Mutating a nanobody against DksA

The target is the RNA polymerase-binding transcription factor DksA from Planctomycetales: MPDKQFIATMKQVLLELECELTERLSHDIDAERPGIDSAVGRLSFIDAYQQHEMDLNTRRRSAAQLASVHGALARIEKGNYGICERCGQEIDPERLEYLPETPFCTDCNT

The starting nanobody, numbered sequentially along its chain, is: QVQLQESGGGLVQAGGSLRLSCAASGSVSSSDAMGWYRQAPGKQREFVAISTGKIPIYAGSVKGRFTISRDNAKNTVYLQMNSLEPEDTAVYYCNVENPEPGYWGQGTQVTVSA

Structure prediction before any mutation:
């Protein structure tokens, strides 16, 4: 079980991530991309289409990360942060330092 | 595996309301993001709304008119659509996003007549 100081540190990191991801998702939704360089019209259309596809994928990944952050904060509140949701084993503290929002240990994530 | 079943689509007049439901079966966690996307004929798929477990996030075009909600006990996400406009006509897709490529439903048609 991670100690109280470690959990407090991870909570602070998670709250900062929550704020950052929430703003990123809200900002991206309201923003229109500036026009792509029209020097090459057909290539500009293809690039715009591909950019939209990448933006949607990035948004989905950011939303998934935010959901994981919210889940981790809830687990801190309940007192079971650092327990793998799949196998019930403790998640290595080194992994939590690297990926504070993870609900899974390395073995269950692979 | 996750399987998604959308329901609640249909034909409605402008100004009307519809409520979409998406039931997820399989390995869905309350830590997974669930949301709605839509695609009108001849257009690219666009984001509508997503639930991440706290305050939901909406596309600007639907903010104030659509409300996403989630029942984790039933693994079901809902989209309440009010003040519908003809430009809301599209196939609406449910999505669950997790570490691998996300899961999508087959979609439910929403048609808003003038």
């Amino acid at each position: 079980m991670p100690d109280k100081q470690f959990i407090a540190t991870m909570k602070q990191v998670l709250l900062e991530l929550e704020c950052e991801l929430t703003e990123r998702l809200s900002h991206d939704i309201d923003a229109e991309r500036p026009g792509i360089d029209s020097a090459v019209g057909r290539l500009s259309f293809i690039d715009a289409y591909q950019q939209h596809e990448m933006d949607l994928n990035t948004r989905r990944r950011s939303a998934a990360q935010l959901a994981s952050v919210h889940g981790a904060l809830a687990r801190i509140e309940k007192g079971n942060y650092g327990i793998c949701e799949r196998c019930g084993q403790e998640i290595d503290p080194e992994r939590l330092e690297y990926l504070p929002e993870t609900p899974f240990c390395t073995d269950c994530n692979t | 595996q996750v399987q998604l079943q959308e329901s609640g689509g249909g034909l409605v007049q402008a100004g009307g309301s519809l409520r979409l439901s998406c039931a997820a079966s399989g390995s869905v966690s309350s830590s997974d993001a669930m949301g709605w996307y839509r695609q009108a004929p001849g257009k690219q798929r666009e984001f509508v709304a997503i639930s991440t477990g706290k305050i939901p996030i909406y596309a600007g075009s639907v903010k104030g008119r659509f409300t996403i909600s989630r029942d984790n006990a039933k693994n079901t996400v809902y989209l309440q659509m009010n003040s519908l406009e003809p430009e809301d006509t599209a196939v609406y897709y449910c999505n669950v996003e997790n570490p691998e490529p996300g899961y999508w439903g087959q979609g439910t048609q929403v048609t808003v007549s003038a």

All structures and binding effects described here are computed predictions, and none has been measured.

How would you characterise the effect of P101S, in CDR3, on binding to the target?

Result: Highly favourable, with predicted binding greatly improved. Neither proline nor serine holds a steady contact with the target, and the binder's E97 even loses its packing against target A64, so the contacts do not explain the gain. Removing proline's backbone constraint may let the loop settle more comfortably. This mutant becomes the reference, the best design so far and the basis for further mutations.

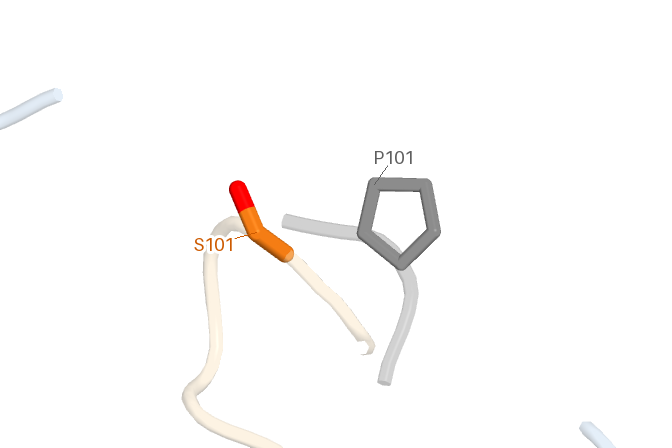
P101S, with no target residue near enough to draw; close-ups show the old side chain in gray, the new one in orange and target residues in blue. These views use one predicted model apiece and draw its polar contacts as dashes; the text follows the consensus of the predictions, so the two can differ.

Does S29M/D32T, in CDR1, compromise recognition of the target?

Result: No, predicted recognition is essentially unaffected. M29 trades serine's hydrogen bond to target E85 for nonpolar contact with target F104, while T32, like the aspartate, only grazes target A67. The binder's Y37 gains contact with target L56, but its S31 loses hydrogen bonds to target S68 and R75. Gains and losses may cancel, and the reference stays.

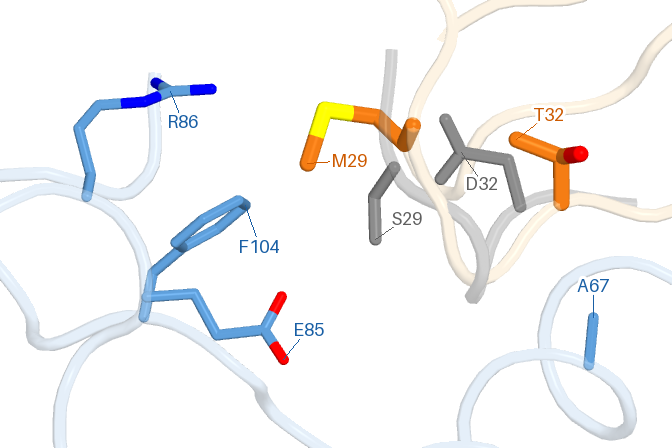
S29M/D32T with target A67, E85, R86 and F104.

Is K54R/E100L an upgrade?

Result: No, more of a sidegrade in the model. In CDR2, arginine keeps lysine's salt bridge to target E18 and its contact with target H70, as suits another long, positive side chain. In CDR3, L100 rests against target N109, which glutamate only brushed. The binder also gains a hydrogen bond from Q44 to target E53 and loses contact between I57 and target I29. Neither mutation is kept.

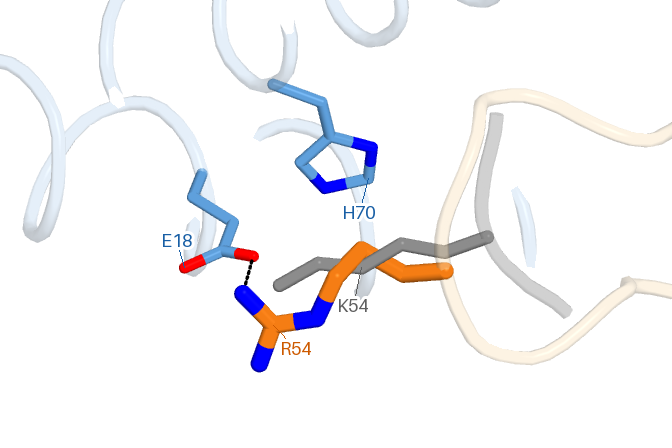
K54R with target E18 and H70.

What effect does D32W/E100Y, in CDR1 and CDR3, have on binding?

Result: Favourable, as predicted binding improves. W32 reaches F104 in a target loop, replacing aspartate's marginal contact with A67 by a pairing of aromatic side chains. Y100 lies only loosely near target R61, L99 and N109. The binder's T52 and I55 settle against target H70 and its E97 regains target A64, although T52 gives up target A63 and a backbone hydrogen bond to H70. The aromatic pairing is a plausible contributor, but neither mutation is tested alone. Both enter the reference.

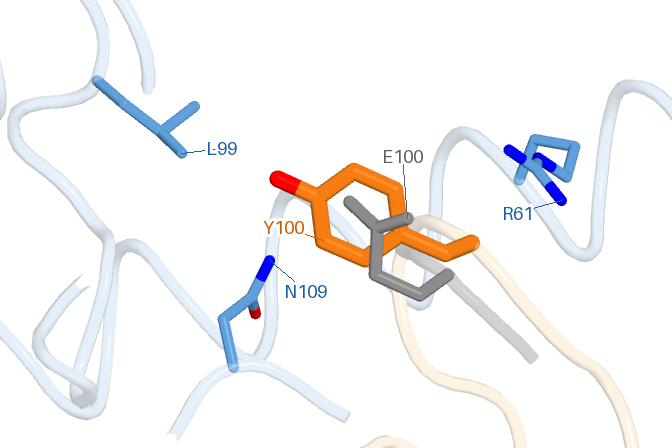
E100Y with target R61, L99 and N109.

Does Y58R/A59L, in CDR2, compromise recognition?

Result: Yes, recognition is predicted to suffer. R58 skims target I29 just as tyrosine did, L59 loses alanine's faint contact with target E32, and the binder's Y37 picks up target L56. These small shifts do not account for the decline, which may arise within the nanobody itself. The reference is unchanged.

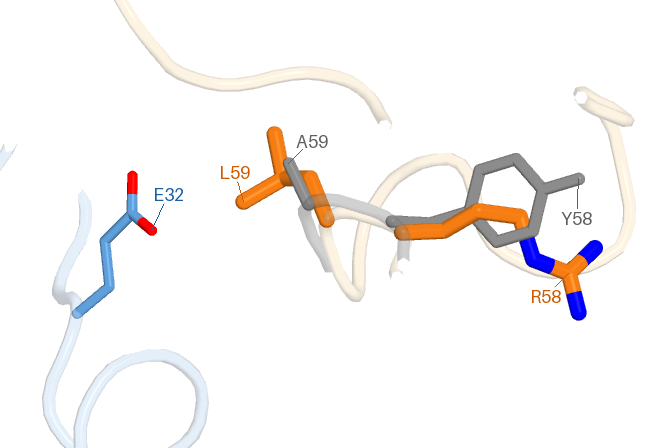
Y58R/A59L with target E32.

Is Y100W, in CDR3, an upgrade?

Result: No, a predicted downgrade. Tyrosine lightly touches target R61, L99 and N109, whereas tryptophan presses against N109 alone, and the binder's E97 gains a salt bridge to target R61. The contacts look favourable and leave the setback unexplained, though the larger ring may be harder to accommodate. Tyrosine stays.

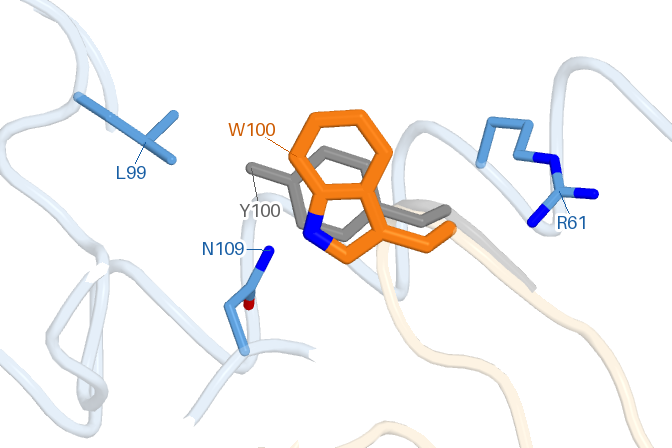
Y100W with target R61, L99 and N109.

How would you characterise the effect of S27Q/K54S on binding?

Result: Unfavourable, with weaker binding expected. In CDR1, Q27 lies against target R86 and hydrogen-bonds to it, where serine hardly reached. In CDR2, S54 loses the salt bridge to target E18 and most of the contact with H70. The binder's T52, I55 and E97 also revert to the contacts they had before D32W/E100Y. Since the earlier mutant with arginine at 54 held level, losing the long, positive side chain is a likely cause, though the pairing prevents certainty. Both mutations are dropped.

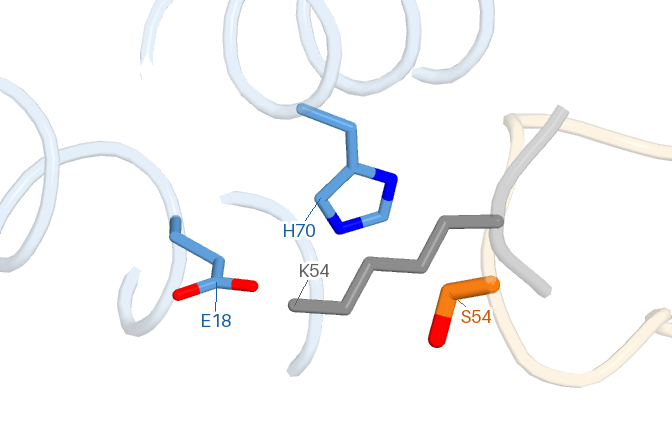
K54S with target E18 and H70.

Does T52R, in CDR2, compromise recognition?

Result: Yes, predicted recognition is severely compromised. Threonine fits against L66, A67 and H70 on a target helix and hydrogen-bonds to H70. With arginine, the nanobody adopts a different pose, in which R52 hydrogen-bonds to the backbone of target Y98, touches target L99 and forms a salt bridge with target E101. The original site probably lacks room for so long a charged side chain. Threonine is retained.

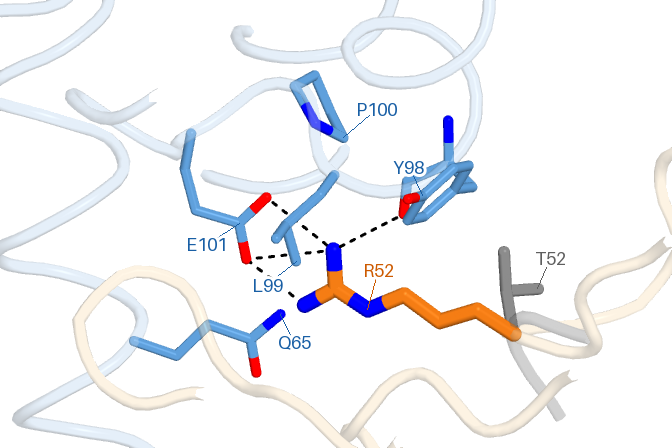
T52R, with the old binder laid onto the new pose, near target Q65, Y98, L99, P100 and E101.

Is E97P, in CDR3, an upgrade?

Result: No, a large predicted downgrade. Glutamate lies against target R60 and A64 and forms a salt bridge with R60, while the proline mutant cannot be placed on the target with confidence. Proline removes the negative charge and restricts the backbone, and either could be responsible. E97 stays.

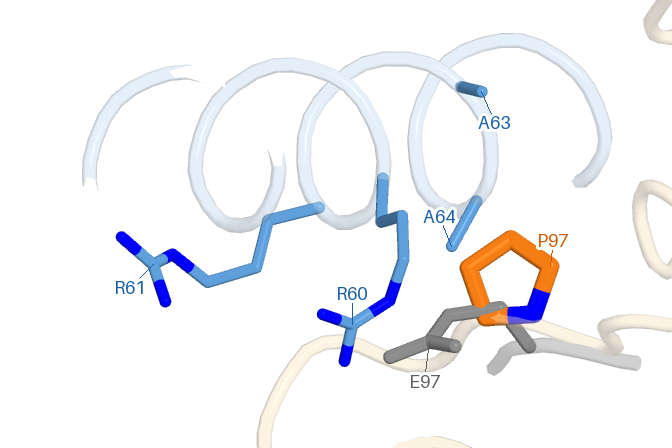
E97P with target R60, R61, A63 and A64.

What effect does S31I, in CDR1, have on binding?

Result: Very unfavourable, with a steep fall in predicted binding. Serine hydrogen-bonds to target R75, and its backbone bonds to that of target S68. Isoleucine yields no reliable model of the complex. S29M/D32T lost both bonds without a net penalty, so their loss alone is an unlikely explanation. Isoleucine branches right beside the backbone and may crowd this spot. The reference keeps serine.

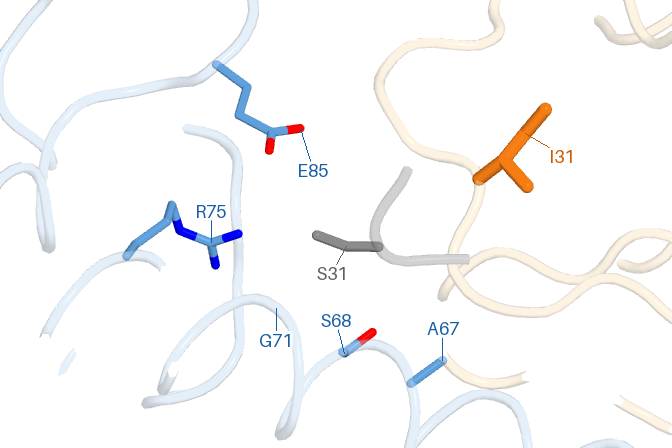
S31I, laid onto the earlier design's pose, with target A67, S68, G71, R75 and E85.

Does A33V, in CDR1, compromise recognition?

Result: Yes, and heavily, according to the prediction. The binder's alanine sits against target A63, while valine leaves the binding pose uncertain. Two facing alanines allow a very close approach to the helix, and there is probably no space for valine's extra methyl groups. The mutation is discarded.

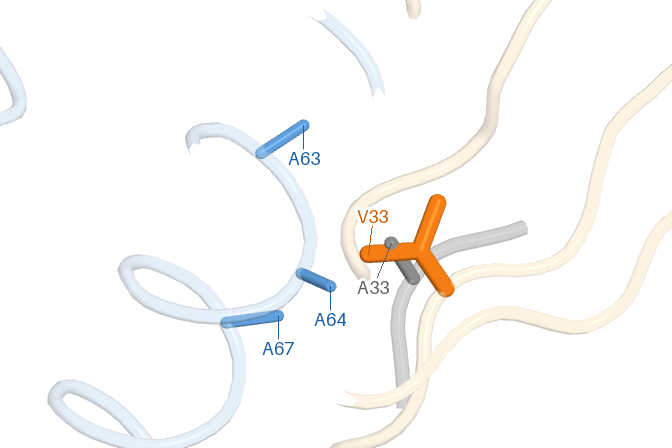
A33V with target A63, A64 and A67.

Is P99Y, in CDR3, an upgrade?

Result: No, a downgrade in the model. Proline nestles against target A64, and its backbone hydrogen-bonds to target R61. Tyrosine makes only glancing contact with either. The compact, rigid proline probably holds this part of the loop in a shape that suits the helix, and it stays in the reference.

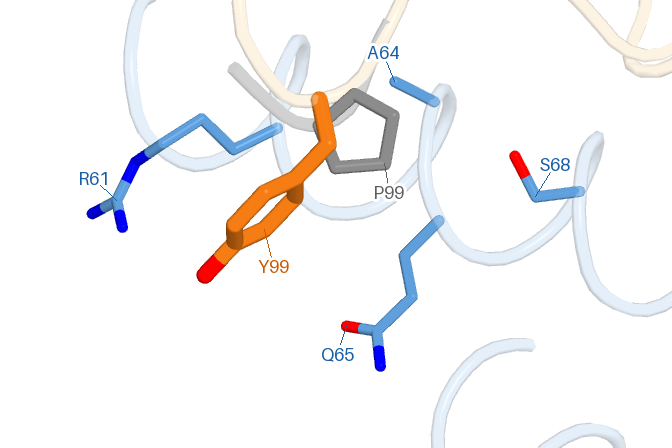
P99Y with target R61, A64, Q65 and S68.

How would you characterise the effect of I57F, in CDR2, on binding?

Result: Favourable, with stronger binding predicted. Isoleucine contacts target L25 and I29, and phenylalanine keeps both while extending to target L66. These helical residues form a hydrophobic patch, which the broader nonpolar ring appears to cover more fully. The binder's Y100 also makes firmer contact with target N109. This mutant becomes the reference.

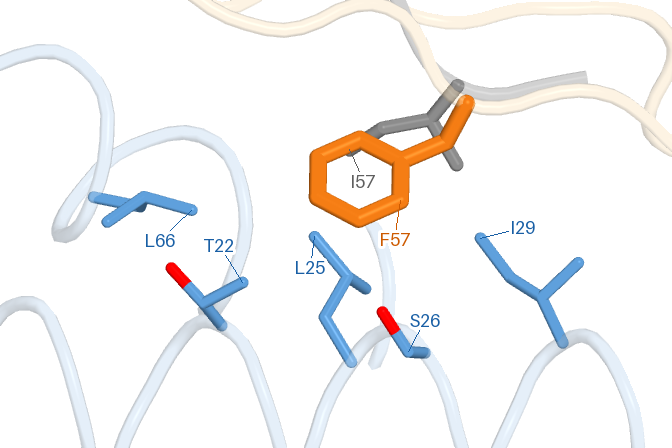
I57F with target T22, L25, S26, I29 and L66.

Does E97R, in CDR3, compromise recognition?

Result: Yes, predicted recognition deteriorates sharply. Glutamate's salt bridge to target R60 and its contacts with R60 and A64 give way to a complex with no dependable pose. Arginine would bring positive charge close to target R60 and R61, where repulsion is likely. Together with E97P, this suggests that the negative charge matters. Glutamate is kept.

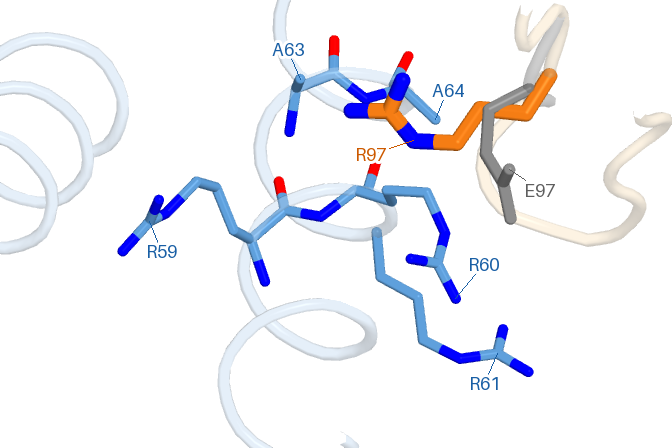
E97R, laid onto the earlier design's pose, with target R59, R60, R61, A63 and A64.

Is S31W, in CDR1, an upgrade?

Result: No, a predicted sidegrade. Tryptophan gives up serine's hydrogen bonds to target S68 and R75 and lies across target H70, G71 and A74, while the binder's Q44 gains contact with target I36. Glycine and alanine leave a flat helical surface that suits a ring, which may offset the lost bonds. Size alone therefore cannot explain the S31I outcome, and shape seems the better guide. The reference retains serine.

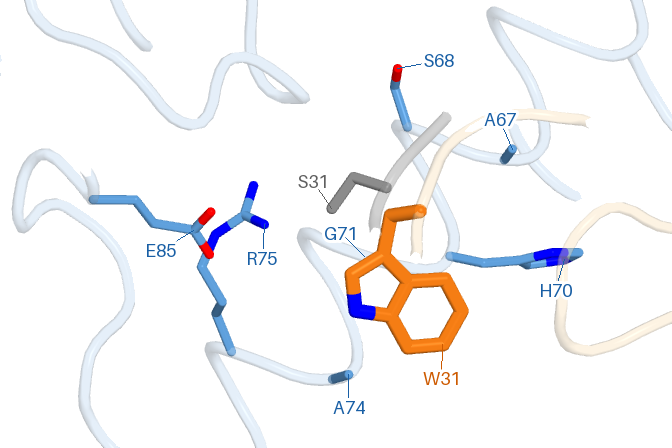
S31W with target A67, S68, H70, G71, A74, R75 and E85.

What effect does F57H, in CDR2, have on binding?

Result: Strongly unfavourable, as computed binding falls a long way. Phenylalanine covers target L25, I29 and L66, whereas the histidine mutant finds no convincing placement. Histidine is also aromatic, but its ring nitrogens would find few partners among these hydrocarbon side chains. Since isoleucine supports the pose, hydrophobicity seems more important than having a ring. F57 stays.

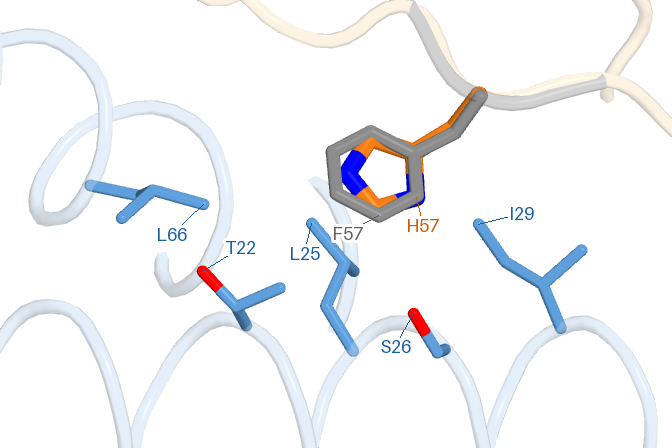
F57H, laid onto the earlier design's pose, with target T22, L25, S26, I29 and L66.

Does I55L, in CDR2, compromise recognition?

Result: No, modelled recognition is about the same. Both residues lean on target H70 and offer equal nonpolar bulk, so the position of the branch appears to matter little here. The reference keeps isoleucine.

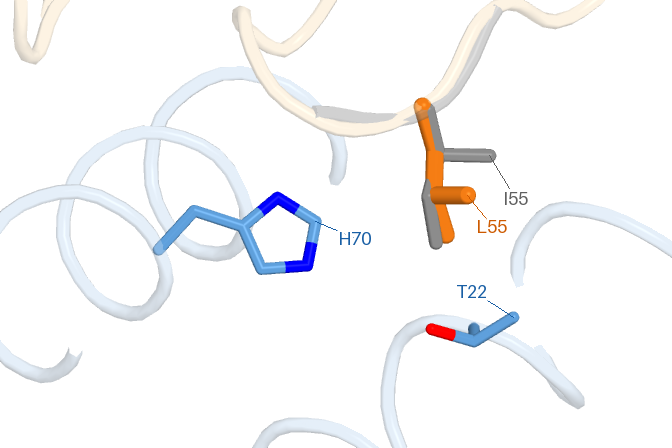
I55L with target T22 and H70.

Is S30Y/F57T an upgrade?

Result: No, it is predicted to be a downgrade. In CDR1, Y30 rests on target G71, where serine only brushed target E85. In CDR2, T57 surrenders phenylalanine's hold on the hydrophobic patch and scarcely reaches target L25 and R59. The binder's T52, I55 and E97 shift as they did with S27Q/K54S. A small, polar residue at 57 is the likelier culprit given the other variants there, although Y30 may contribute. Neither mutation is carried forward.

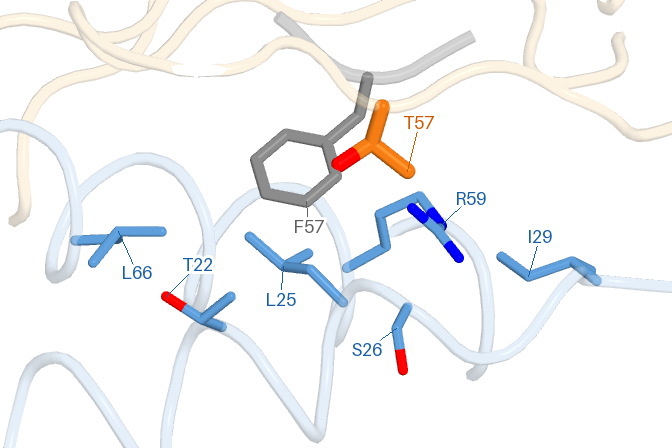
F57T with target T22, L25, S26, I29, R59 and L66.

How would you characterise the effect of N98S, in CDR3, on binding?

Result: Neutral, with predicted binding unaltered. Asparagine grazes target A64, and serine grazes both R61 and A64. Neither polar side chain engages the target much, which probably explains the indifference. The reference stands.

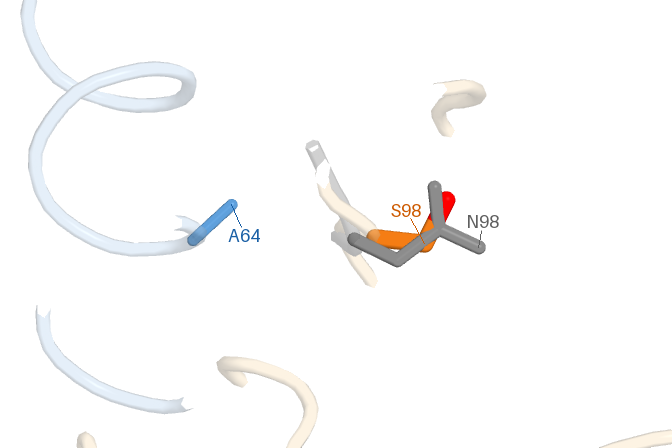
N98S with target A64.

The best design overall carries D32W/I57F/E100Y/P101S, has a confidently modelled interface and is predicted to bind far better than the starting nanobody. Its sequence is: QVQLQESGGGLVQAGGSLRLSCAASGSVSSSWAMGWYRQAPGKQREFVAISTGKIPFYAGSVKGRFTISRDNAKNTVYLQMNSLEPEDTAVYYCNVENPYSGYWGQGTQVTVSA

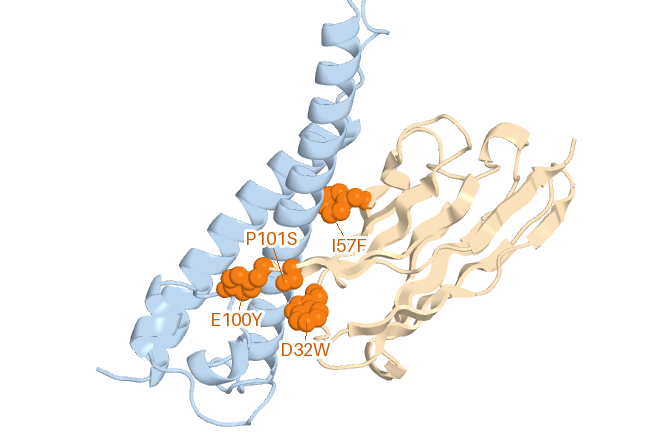
The final complex, with the target in pale blue, the binder in pale orange and side chains that differ from the start as orange spheres.

The predictions favour a binder that fits closely along the target helix running through R60 to R75. On the binder, that means glutamate at 97 to pair with target R60, proline at 99 against target A64, alanine at 33 facing target A63, and a compact threonine at 52 beside target H70. Position 57 needs a sizeable hydrophobic side chain for target L25, I29 and L66, with phenylalanine the best of those tried. Lysine or arginine at 54 suits target E18. Framework residues Y37, Q44, R45, F47 and W104 add contacts with target I29, Y49, H52, R59 and R60, but are not tested by mutation.

The predictions also favour serine over proline at binder position 101, and W32, which reaches target F104, together with Y100. Position 31 accepts serine or tryptophan, and conservative swaps at 55 and 98 make little difference. The changes to avoid on the binder are valine at 33, arginine at 52, isoleucine at 31, polar residues at 57, proline or positive charge at 97, tyrosine at 99, tryptophan at 100, and the pairs Y58R/A59L and S27Q/K54S.